The target is a cupin domain-containing protein from Dysgonomonas. Its binding site consists mostly of loops, with a largely hydrophobic patch on the strands and a charged helical stretch.

Target sequence: MDKISSKPFFISNQEPVYTIDKGVTRQFIGYTNDLMTVKVMFEKGAIGYLHKHVHTQSAYIAAGKFEVMINGETKVLIAGDGFLAESNIEHGVVCLESGIIIDTFTPIRKDFYETIKE

The binder is an antibody Fv, starting from: VH: QVQLQQSGAELARPGASVKLSCKASGYDFEYYEMSWVKQRTGQGLEWIGENFAYNGVTYHNEKFRGKATLTADKSSSTAYVQLSSLTSEDSAVYFCAREGPGKGLRYWGQGTLVTVSA VL: DVLMTQTPLSLPVSLGDQASISCRSSQSHRNIFRINILEWYLQKPGQSPKLLIYKLSKRASGVPDRFSGSGSGTDFTLKISRVEAEDLGVYYCFQPGPSTNTFGGGTKLEIK

Structure prediction before any mutation:
């Protein structure tokens, strides 16, 4: 099995920004085979629609304001707050004020990794 | 190239079990879910479930809980579906499939015909 | 569970015709978190299904631009602007996402 490892440092103004969806962009902070952390930037009104995946996801709200749904329950989260989506737990977000969510997944999101250009 | 090569046709009697295989190549097998899809002769498609080889997590369509058991062997890059307590309703072609970049089941195996007859 | 209802069951056409296939999701609740993401697949006789459209309206790689997907709420449409012989077969809609992964019953596109 090939080992995957990003560079040790993330310098935000030097790293590529990838468009995911309308009003949603991503930068790769760091990853190995066992985990991936991404910075996701949302414009006000952008939606991370409900979905699920086998990866466990830990999310931290670095800036802005989001309405977050986890398994049917909603809460409004602001900078300093976070959420946990365990394997296959349905979750989504609505950006209420432009912001940033830091997502960490285990294992690596190979589907995201495949979008990286070197 | 992503390729999914399925095992050959099966002829079985009611009450028996069969185990179908799907050998994957051209990608890092354990980091992607493998889906299974059933198609009875002259009928539509039914999603059975998926297995994530990295940690063995499965997710089933409730219709197939108890009927289909999804497993994988990381060392041989092979996904399996075992069908138990066979009846004539299980006579079908069974496909394995994997998502492509961005979503959607882009990569499909060629299908395995299972015939259950007295 | 979500039911996906396709209409028509059979769609006879002449080559060069426009074709329109409908798919309706039984998912009755609307909320801001849900988008009705939809995929379309074509299956030719004796072959595996082929992905045509994902994320409602995005064409998969290699799919001609005569195919277009659209929809809102629970109602979705696949359009083919000019049917060619290679387009004949059975079309399935599929709703991935929360709760279930469910195919529609299929629409056979065939020569009149």
């Amino acid at each position: 099995m090939d080992k995957i490892s990003s560079k040790p440092f993330f310098i935000s103004n030097q790293e590529p920004v990838y468009t995911i969806d309308k009003g949603v962009t991503r930068q790769f902070i760091g990853y190995t085979n066992d985990l991936m952390t991404v910075k996701v930037m949302f414009e006000k009104g952008a939606i991370g629609y409900l979905h699920k995946h086998v990866h466990t996801q830990s999310a931290y709200i670095a800036a802005g304001k989001f309405e977050v749904m986890i398994n049917g329950e909603t809460k409004v989260l602001i900078a300093g707050d976070g959420f946990l989506a365990e394997s296959n737990i349905e979750h989504g977000v609505v950006c209420l004020e432009s912001g940033i969510i830091i997502d960490t997944f285990t294992p690596i999101r190979k589907d995201f990794y495949e979008t990286i250009k070197e | 190239q992503v390729q999914l090569q399925q095992s050959g046709a099966e002829l079985a009697r009611p009450g028996a079990s069969v185990k179908l295989s799907c050998k994957a190549s051209g990608y890092d097998f354990e980091y992607y879910e493998m889906s299974w899809v059933k198609q009875r002769t002259g009928q539509g498609l039914e999603w059975i479930g998926e297995n994530f080889a990295y940690n063995g997590v499965t997710y089933h369509n409730e219709k197939f809980r108890g009927k289909a058991t999804l497993t994988a062997d990381k060392s041989s890059s092979t996904a399996y579906v075992q069908l138990s307590s066979l009846t004539s309703e299980d006579s079908a072609v069974y496909f394995c499939a994997r998502e492509g970049p961005g979503k959607g089941l882009r990569y499909w195996g060629q299908g395995t015909l299972v015939t259950v007859s007295a | 569970d979500v039911l996906m209802t396709q209409t028509p069951l059979s769609l006879p056409v002449s080559l060069g015709d426009q074709a329109s296939i409908s798919c309706r999701s039984s998912q009755s609740h609307r909320n801001i978190f849900r988008i009705n993401i939809l995929e379309w697949y074509l299956q030719k006789p004796g072959q595996s299904p082929k992905l045509l459209i994902y994320k409602l309206s995005k064409r998969a790689s290699g799919v001609p631009d005569r195919f277009s997907g659209s929809g809102s709420g629970t109602d979705f449409t696949l359009k083919i602007s000019r049917v060619e012989a290679e387009d004949l077969g059975v079309y399935y809609c599929f709703q991935p996402g929360p709760s279930t992964n469910t195919f529609g019953g299929g629409t056979k596109l065939e020569i009149k």

Binder residues carry H: for the heavy chain or L: for the light chain, target residues have no prefix, and numbering is sequential along each chain. All structures and outcomes here come from computation, with nothing measured in an assay. Each step modifies the parent, the best design so far.

## Step 1

What does H:Y31Q/L:R34H do to the starting design?

Computed binding goes down. In the parent, H:Tyr31 in CDR-H1 rests against Asn33, Pro107, Ile108 and Lys110, while L:Arg34 in CDR-L1 touches Leu50 and forms a salt bridge with Glu90. Glutamine lacks the broad ring and histidine is mostly uncharged, so either replacement could be costly, but the variant cannot be placed reliably on the target.

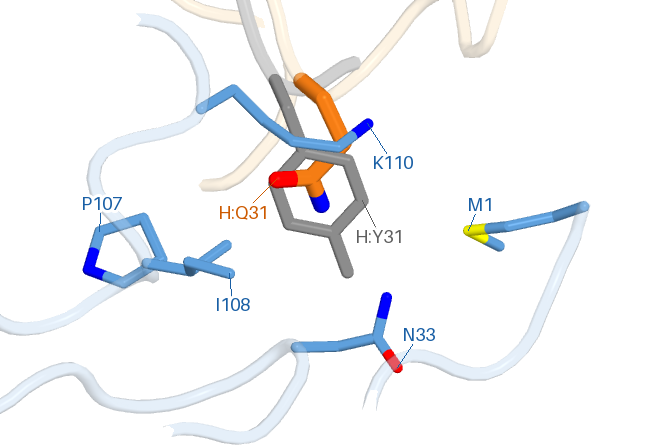
H:Y31Q near Asn33, Pro107, Ile108 and Lys110, with the old side chain gray, the new one orange and target residues blue. Here and below, any dashes link polar atoms that lie close in one sampled model; the description keeps to bonds found in a majority of the models.

## Step 2

How does H:E30W/H:F52M/L:I35S/L:G97Y fare?

Predicted affinity is lower. The replacements remove the CDR-H2 ring of H:Phe52 from Val54 and Pro107 and shrink L:Ile35, which lies against Tyr49. They also add bulky aromatics at two positions that have no steady contact in the parent. The resulting complex is too uncertain to show which change matters.

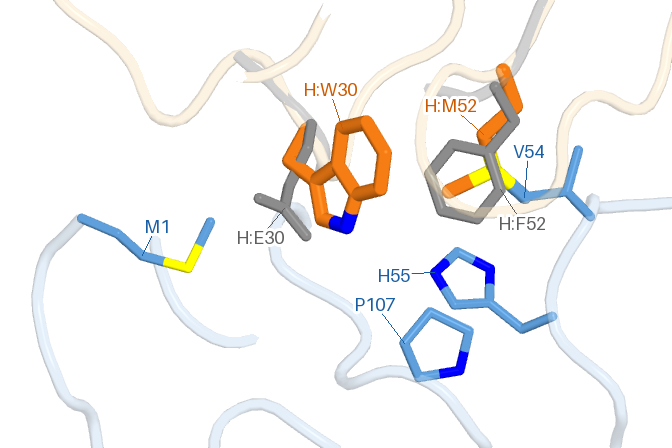
H:F52M and H:E30W with Met1, Val54, His55 and Pro107.

## Step 3

What follows from H:D28G/H:Y32S/L:F33L/L:P98F?

Computed binding falls, and no dependable pose emerges. All four original residues touch the target. H:Asp28 pairs with Lys110, H:Tyr32 hydrogen-bonds to Glu114, L:Phe33 sits among Leu50, Met69 and Val94, and L:Pro98 in CDR-L3 meets Glu90. Disturbing several parts of the interface together probably explains the loss.

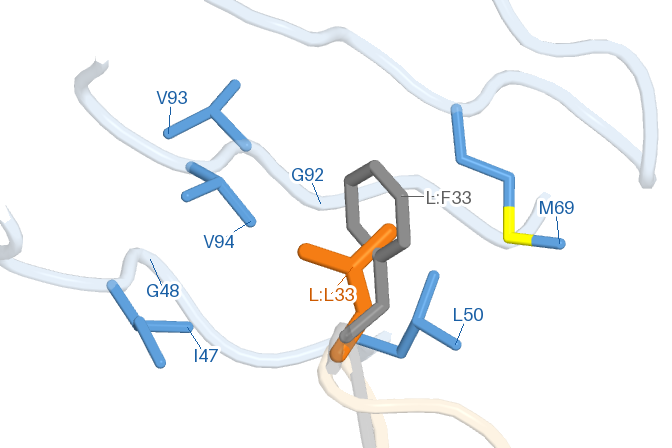
L:F33L beside Ile47, Leu50, Met69 and Val94.

## Step 4

Which way does H:G100N/L:K58E move the prediction?

Predicted affinity is much higher, and this variant becomes the parent. Neither old residue has a steady contact. H:Asn100 in CDR-H3 now just grazes Asp111, and L:Glu58 in CDR-L2 stays off the target. The neighbouring H:Pro101 settles against Asp111, while H:Tyr32 loses its packing with Glu114 and L:Pro98 leaves Glu90. Replacing a flexible glycine may steady CDR-H3, but the contacts hardly explain so large a gain, and neither replacement is tested alone.

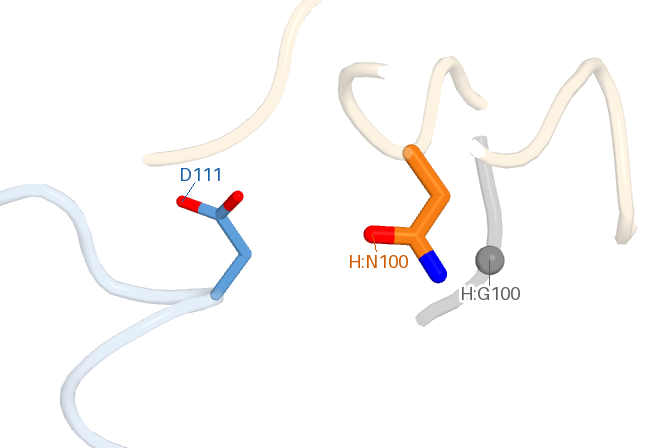
H:G100N near Asp111, with the two binders overlaid.

## Step 5

What is the effect of H:F52L/L:F33Y/L:I35F/L:G97L?

Computed binding goes down. H:Leu52 keeps the contacts with Val54 and Pro107, but CDR-L1 rearranges. L:Tyr33 leaves the hydrophobic patch, L:Phe35 moves onto it from Tyr49, and L:Arg34 loses Leu50 and Glu90. L:Leu97 touches Leu50 but lacks the glycine's backbone hydrogen bond to Lys52. New contacts, including a salt bridge from L:Lys55 to Asp21, apparently do not compensate.

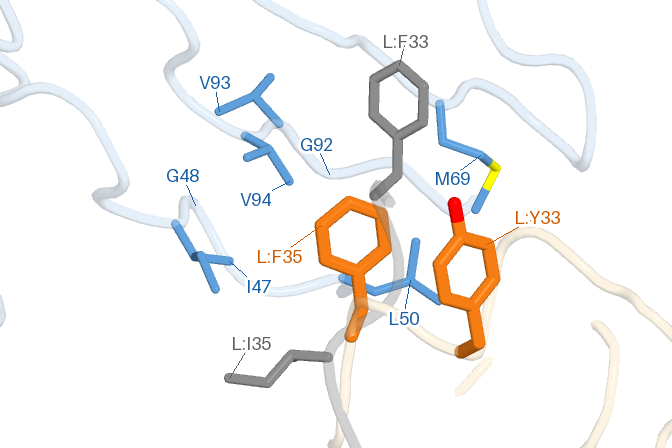
An overlay of L:F33Y and L:I35F near Ile47, Leu50, Met69 and Val94.

## Step 6

What does L:I35R do on its own?

Predicted affinity is higher, and the replacement is carried forward. Like isoleucine, the arginine lies against Tyr49, but its charged tip also forms a salt bridge with Asp21. Elsewhere, the backbone of L:Pro98 gains a hydrogen bond to Lys52. The benefit plausibly comes from reaching an acidic partner while preserving the packing.

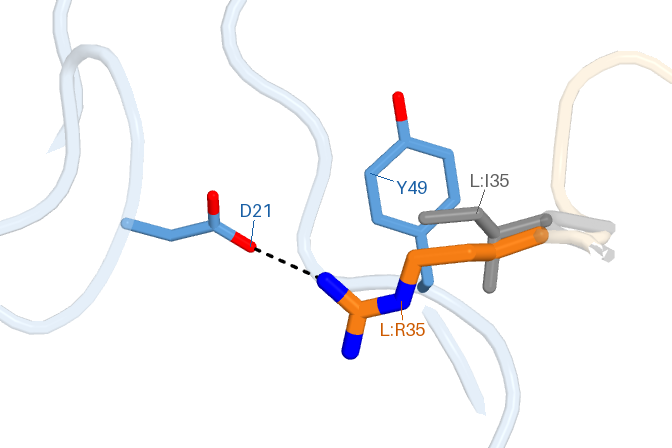
L:I35R with Asp21 and Tyr49.

## Step 7

How does H:F52H compare with the parent?

Computed binding drops sharply. Histidine keeps Val54 and gains a hydrogen bond to Asn88, but gives up Pro107. Nearby, H:Tyr54 loses its hydrogen bond to Asp34, and H:Tyr59 its bond to the Ser87 backbone. The nonpolar surface of Val54 and Pro107 seems to suit phenylalanine better than a smaller, polar ring.

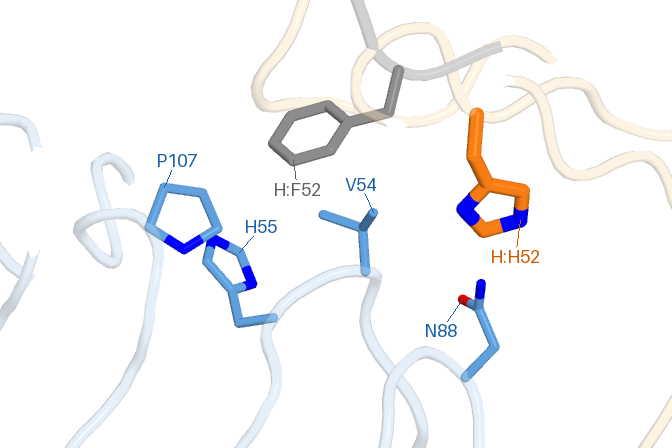
H:F52H among Val54, His55, Asn88 and Pro107.

## Step 8

What happens with H:D28W/H:Y32R?

Predicted affinity is far lower. H:Trp28 touches Asp2, Ile4 and Lys110 but cannot make the aspartate's salt bridge. H:Arg32 pairs with Glu114, yet lacks the tyrosine's packing against Lys110, and H:Pro101 comes away from Asp111. The new contacts appear to be poor substitutes, though the cost cannot be divided between the two replacements.

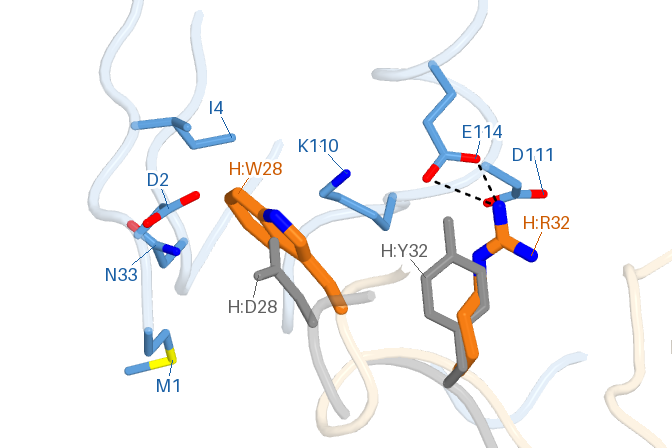
H:D28W and H:Y32R with Asp2, Ile4, Lys110 and Glu114.

## Step 9

Where does H:Y32N take the design?

Computed binding goes down steeply. Asparagine only brushes Lys110 and makes no hydrogen bond to Glu114, while H:Pro101 shifts from Asp111 to His53. Although asparagine can donate hydrogen bonds, it is probably too short to span this helical stretch as tyrosine does.

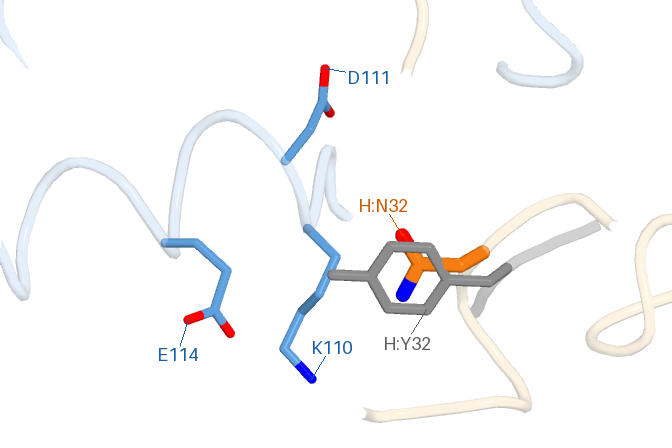
H:Y32N beside Lys110, Asp111 and Glu114.

## Step 10

What comes of H:Y59R/H:R106Q/L:F33Q/L:I37V?

Computed binding goes up, making this the new parent. Locally, the changes look costly. H:Arg59 gives up the tyrosine's hydrogen bonds to Ser87 and sits near the like-charged Lys52. L:Gln33 only skims Ile47 and Tyr49, whereas phenylalanine covers the hydrophobic patch and bonds backbone to backbone with Leu50. L:Val37 scarcely reaches Leu50, and H:Gln106, like the arginine before it, has no steady contact.

The surrounding interface adjusts, however. H:Tyr32 adds a hydrogen bond to the Lys110 backbone and packing against Asp111 and Glu114. L:Arg34 takes over the Leu50 backbone bond and pairs with Glu67 instead of Glu90, while L:Arg35 switches from Asp21 to Glu90. This rearrangement may explain the gain, but no single replacement can be credited.

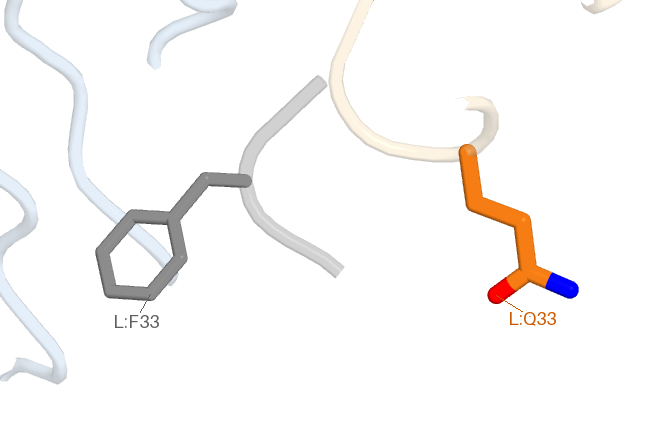
L:F33Q in an overlay, with no target residue near enough to be drawn.

## Step 11

How does the design respond to H:F52Y/L:R35K?

Predicted affinity is much lower, although both replacements are conservative. H:Tyr52 still touches Val54 and Pro107. L:Lys35 meets Asp21 and Tyr49 instead of the arginine's Glu90 and Leu50, and H:Tyr32 loses its newly gained contacts. Either the extra hydroxyl or the different basic group may shift how the binder sits.

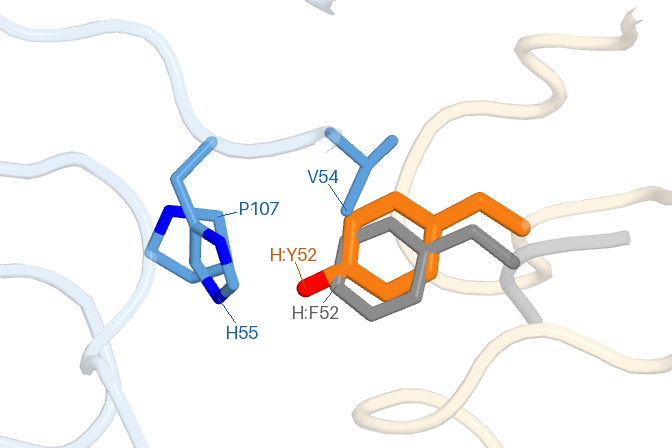
H:F52Y with Val54, His55 and Pro107.

## Step 12

What results from H:R59Y/H:N100D/L:Q33L/L:V37T?

Computed binding declines. H:Tyr59 recovers the Ser87 hydrogen bonds, and L:Leu33 occupies the hydrophobic patch. H:Asp100 loses the faint contact with Asp111, perhaps through charge repulsion, while L:Thr37 still grazes Leu50. H:Tyr32 again loses its added contacts, which may outweigh the restored ones.

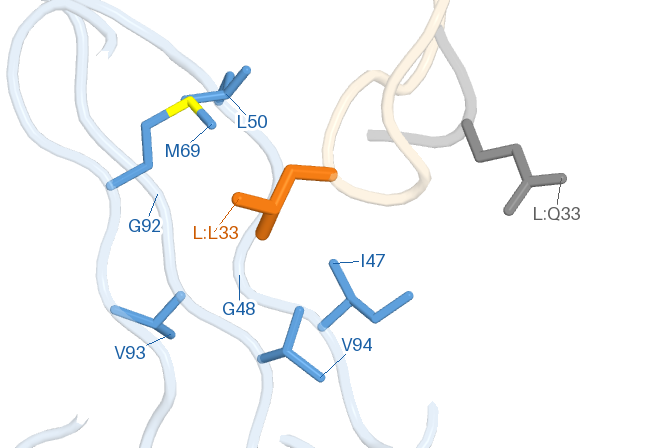
An overlay of L:Q33L near Leu50, Met69, Val93 and Val94.

## Step 13

What does H:Y32F/H:Y54F/H:R59G/L:N36S change?

Predicted affinity is far lower. H:Phe32 stays against Lys110 and H:Phe54 against Pro107, but without their hydroxyls the hydrogen bonds to Glu114, the Lys110 backbone and Asp34 disappear. H:Gly59 loses Lys52 and Asn88, and L:Ser36 loses Tyr49. The missing hydroxyls are likely contributors, though neither is isolated here.

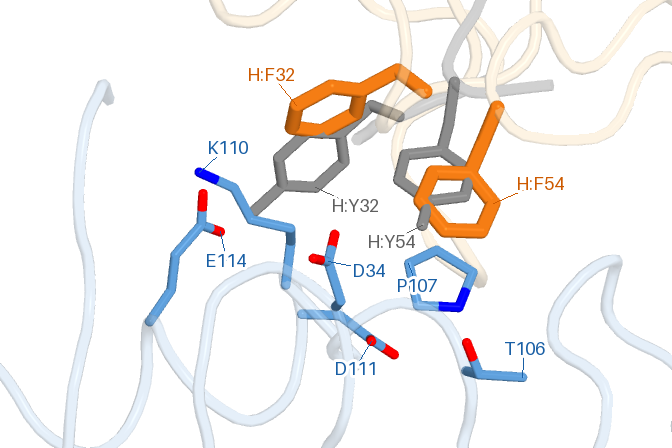
H:Y32F and H:Y54F with Asp34, Pro107, Lys110 and Glu114.

## Step 14

How does H:P101G fare?

Computed binding goes down markedly. Proline rests against Asp111, which glycine hardly reaches, and H:Tyr32 loses both Asp111 and its bond to the Lys110 backbone. The proline ring probably supplies contact surface as well as stiffness that holds CDR-H3 in place.

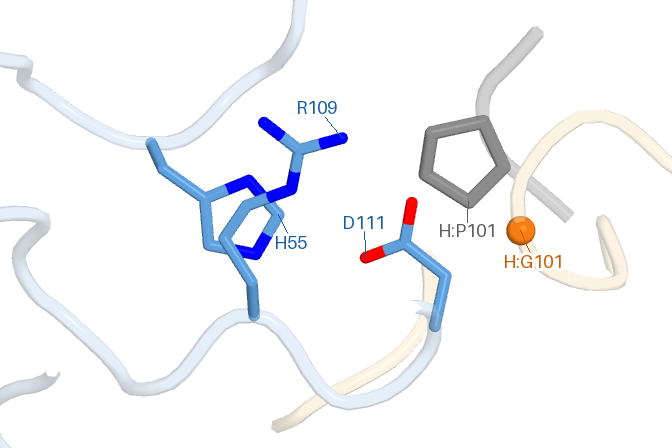
H:P101G near His55, Arg109 and Asp111.

## Step 15

What is the effect of H:Y32S alone?

Predicted affinity is much lower. Serine keeps none of the tyrosine's contacts with Lys110, Asp111 and Glu114, and the salt bridge from H:Glu50 to Lys52 also goes. A hydroxyl seems to be of little use here without the ring that carries it to the target.

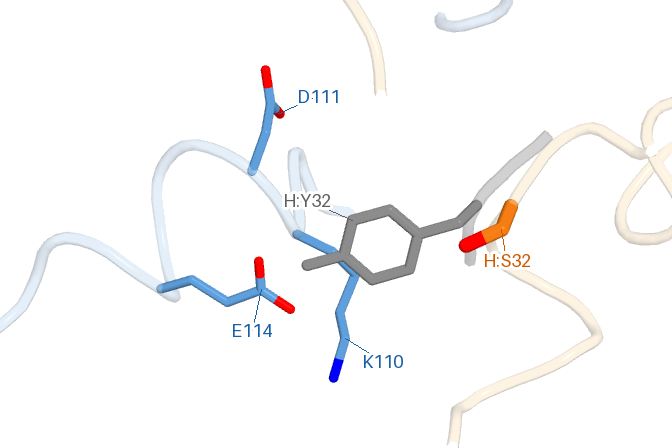
H:Y32S with Lys110, Asp111 and Glu114.

## Step 16

What happens with H:E33Y/H:Y54I/L:N36V/L:P98Y?

Computed binding falls a long way. In the parent, H:Glu33 touches Val54, H:Tyr54 engages Asp34 and Pro107, L:Asn36 meets Tyr49, and L:Pro98 lies against Glu90. Isoleucine cannot keep the Asp34 hydrogen bond, and two new tyrosines may crowd the interface, but without a trustworthy pose the cause remains open.

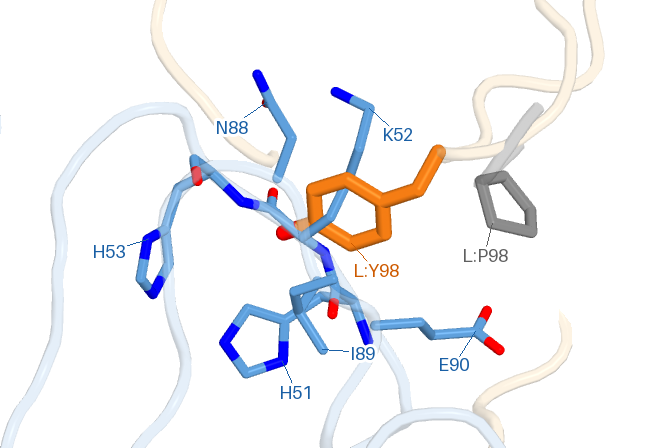
An overlay of L:P98Y near Lys52, Asn88 and Glu90.

## What the target wants

The best design is the one from step 10, with far higher predicted affinity than the start. It carries H:Y59R/H:G100N/H:R106Q/L:F33Q/L:I35R/L:I37V/L:K58E.

Final sequence: VH: QVQLQQSGAELARPGASVKLSCKASGYDFEYYEMSWVKQRTGQGLEWIGENFAYNGVTRHNEKFRGKATLTADKSSSTAYVQLSSLTSEDSAVYFCARENPGKGLQYWGQGTLVTVSA VL: DVLMTQTPLSLPVSLGDQASISCRSSQSHRNIQRRNVLEWYLQKPGQSPKLLIYKLSERASGVPDRFSGSGSGTDFTLKISRVEAEDLGVYYCFQPGPSTNTFGGGTKLEIK

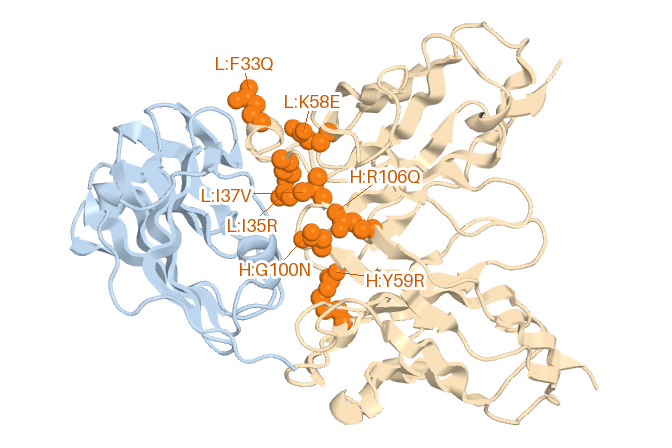
The whole final complex, with the target pale blue, the binder pale orange and side chains that differ from the start as orange spheres.

At the charged helical stretch, the predictions favor H:Tyr32, whose ring packs while its hydroxyl forms hydrogen bonds, and the rigid H:Pro101 against Asp111. Over Val54 and Pro107 they favor the nonpolar ring of H:Phe52. Single replacements support all three. The acidic H:Asp28 by Lys110, the aromatic H:Tyr31 and the hydrogen bond from H:Tyr54 to Asp34 also look worth keeping, though they are changed only in combinations.

On the light chain, the predictions favor arginines that combine packing with salt bridges: L:Arg35 and, on less direct evidence, L:Arg34, which finish beside Leu50 paired with Glu90 and Glu67 respectively. The ring of L:Phe33 is dispensable in this arrangement, despite its extensive contacts at the start.

The replacements to avoid are short polar residues for H:Tyr32, histidine for H:Phe52 and glycine for H:Pro101. More broadly, new contacts elsewhere tend not to raise predicted affinity when the heavy chain's hold around Lys110 and Asp111 loosens.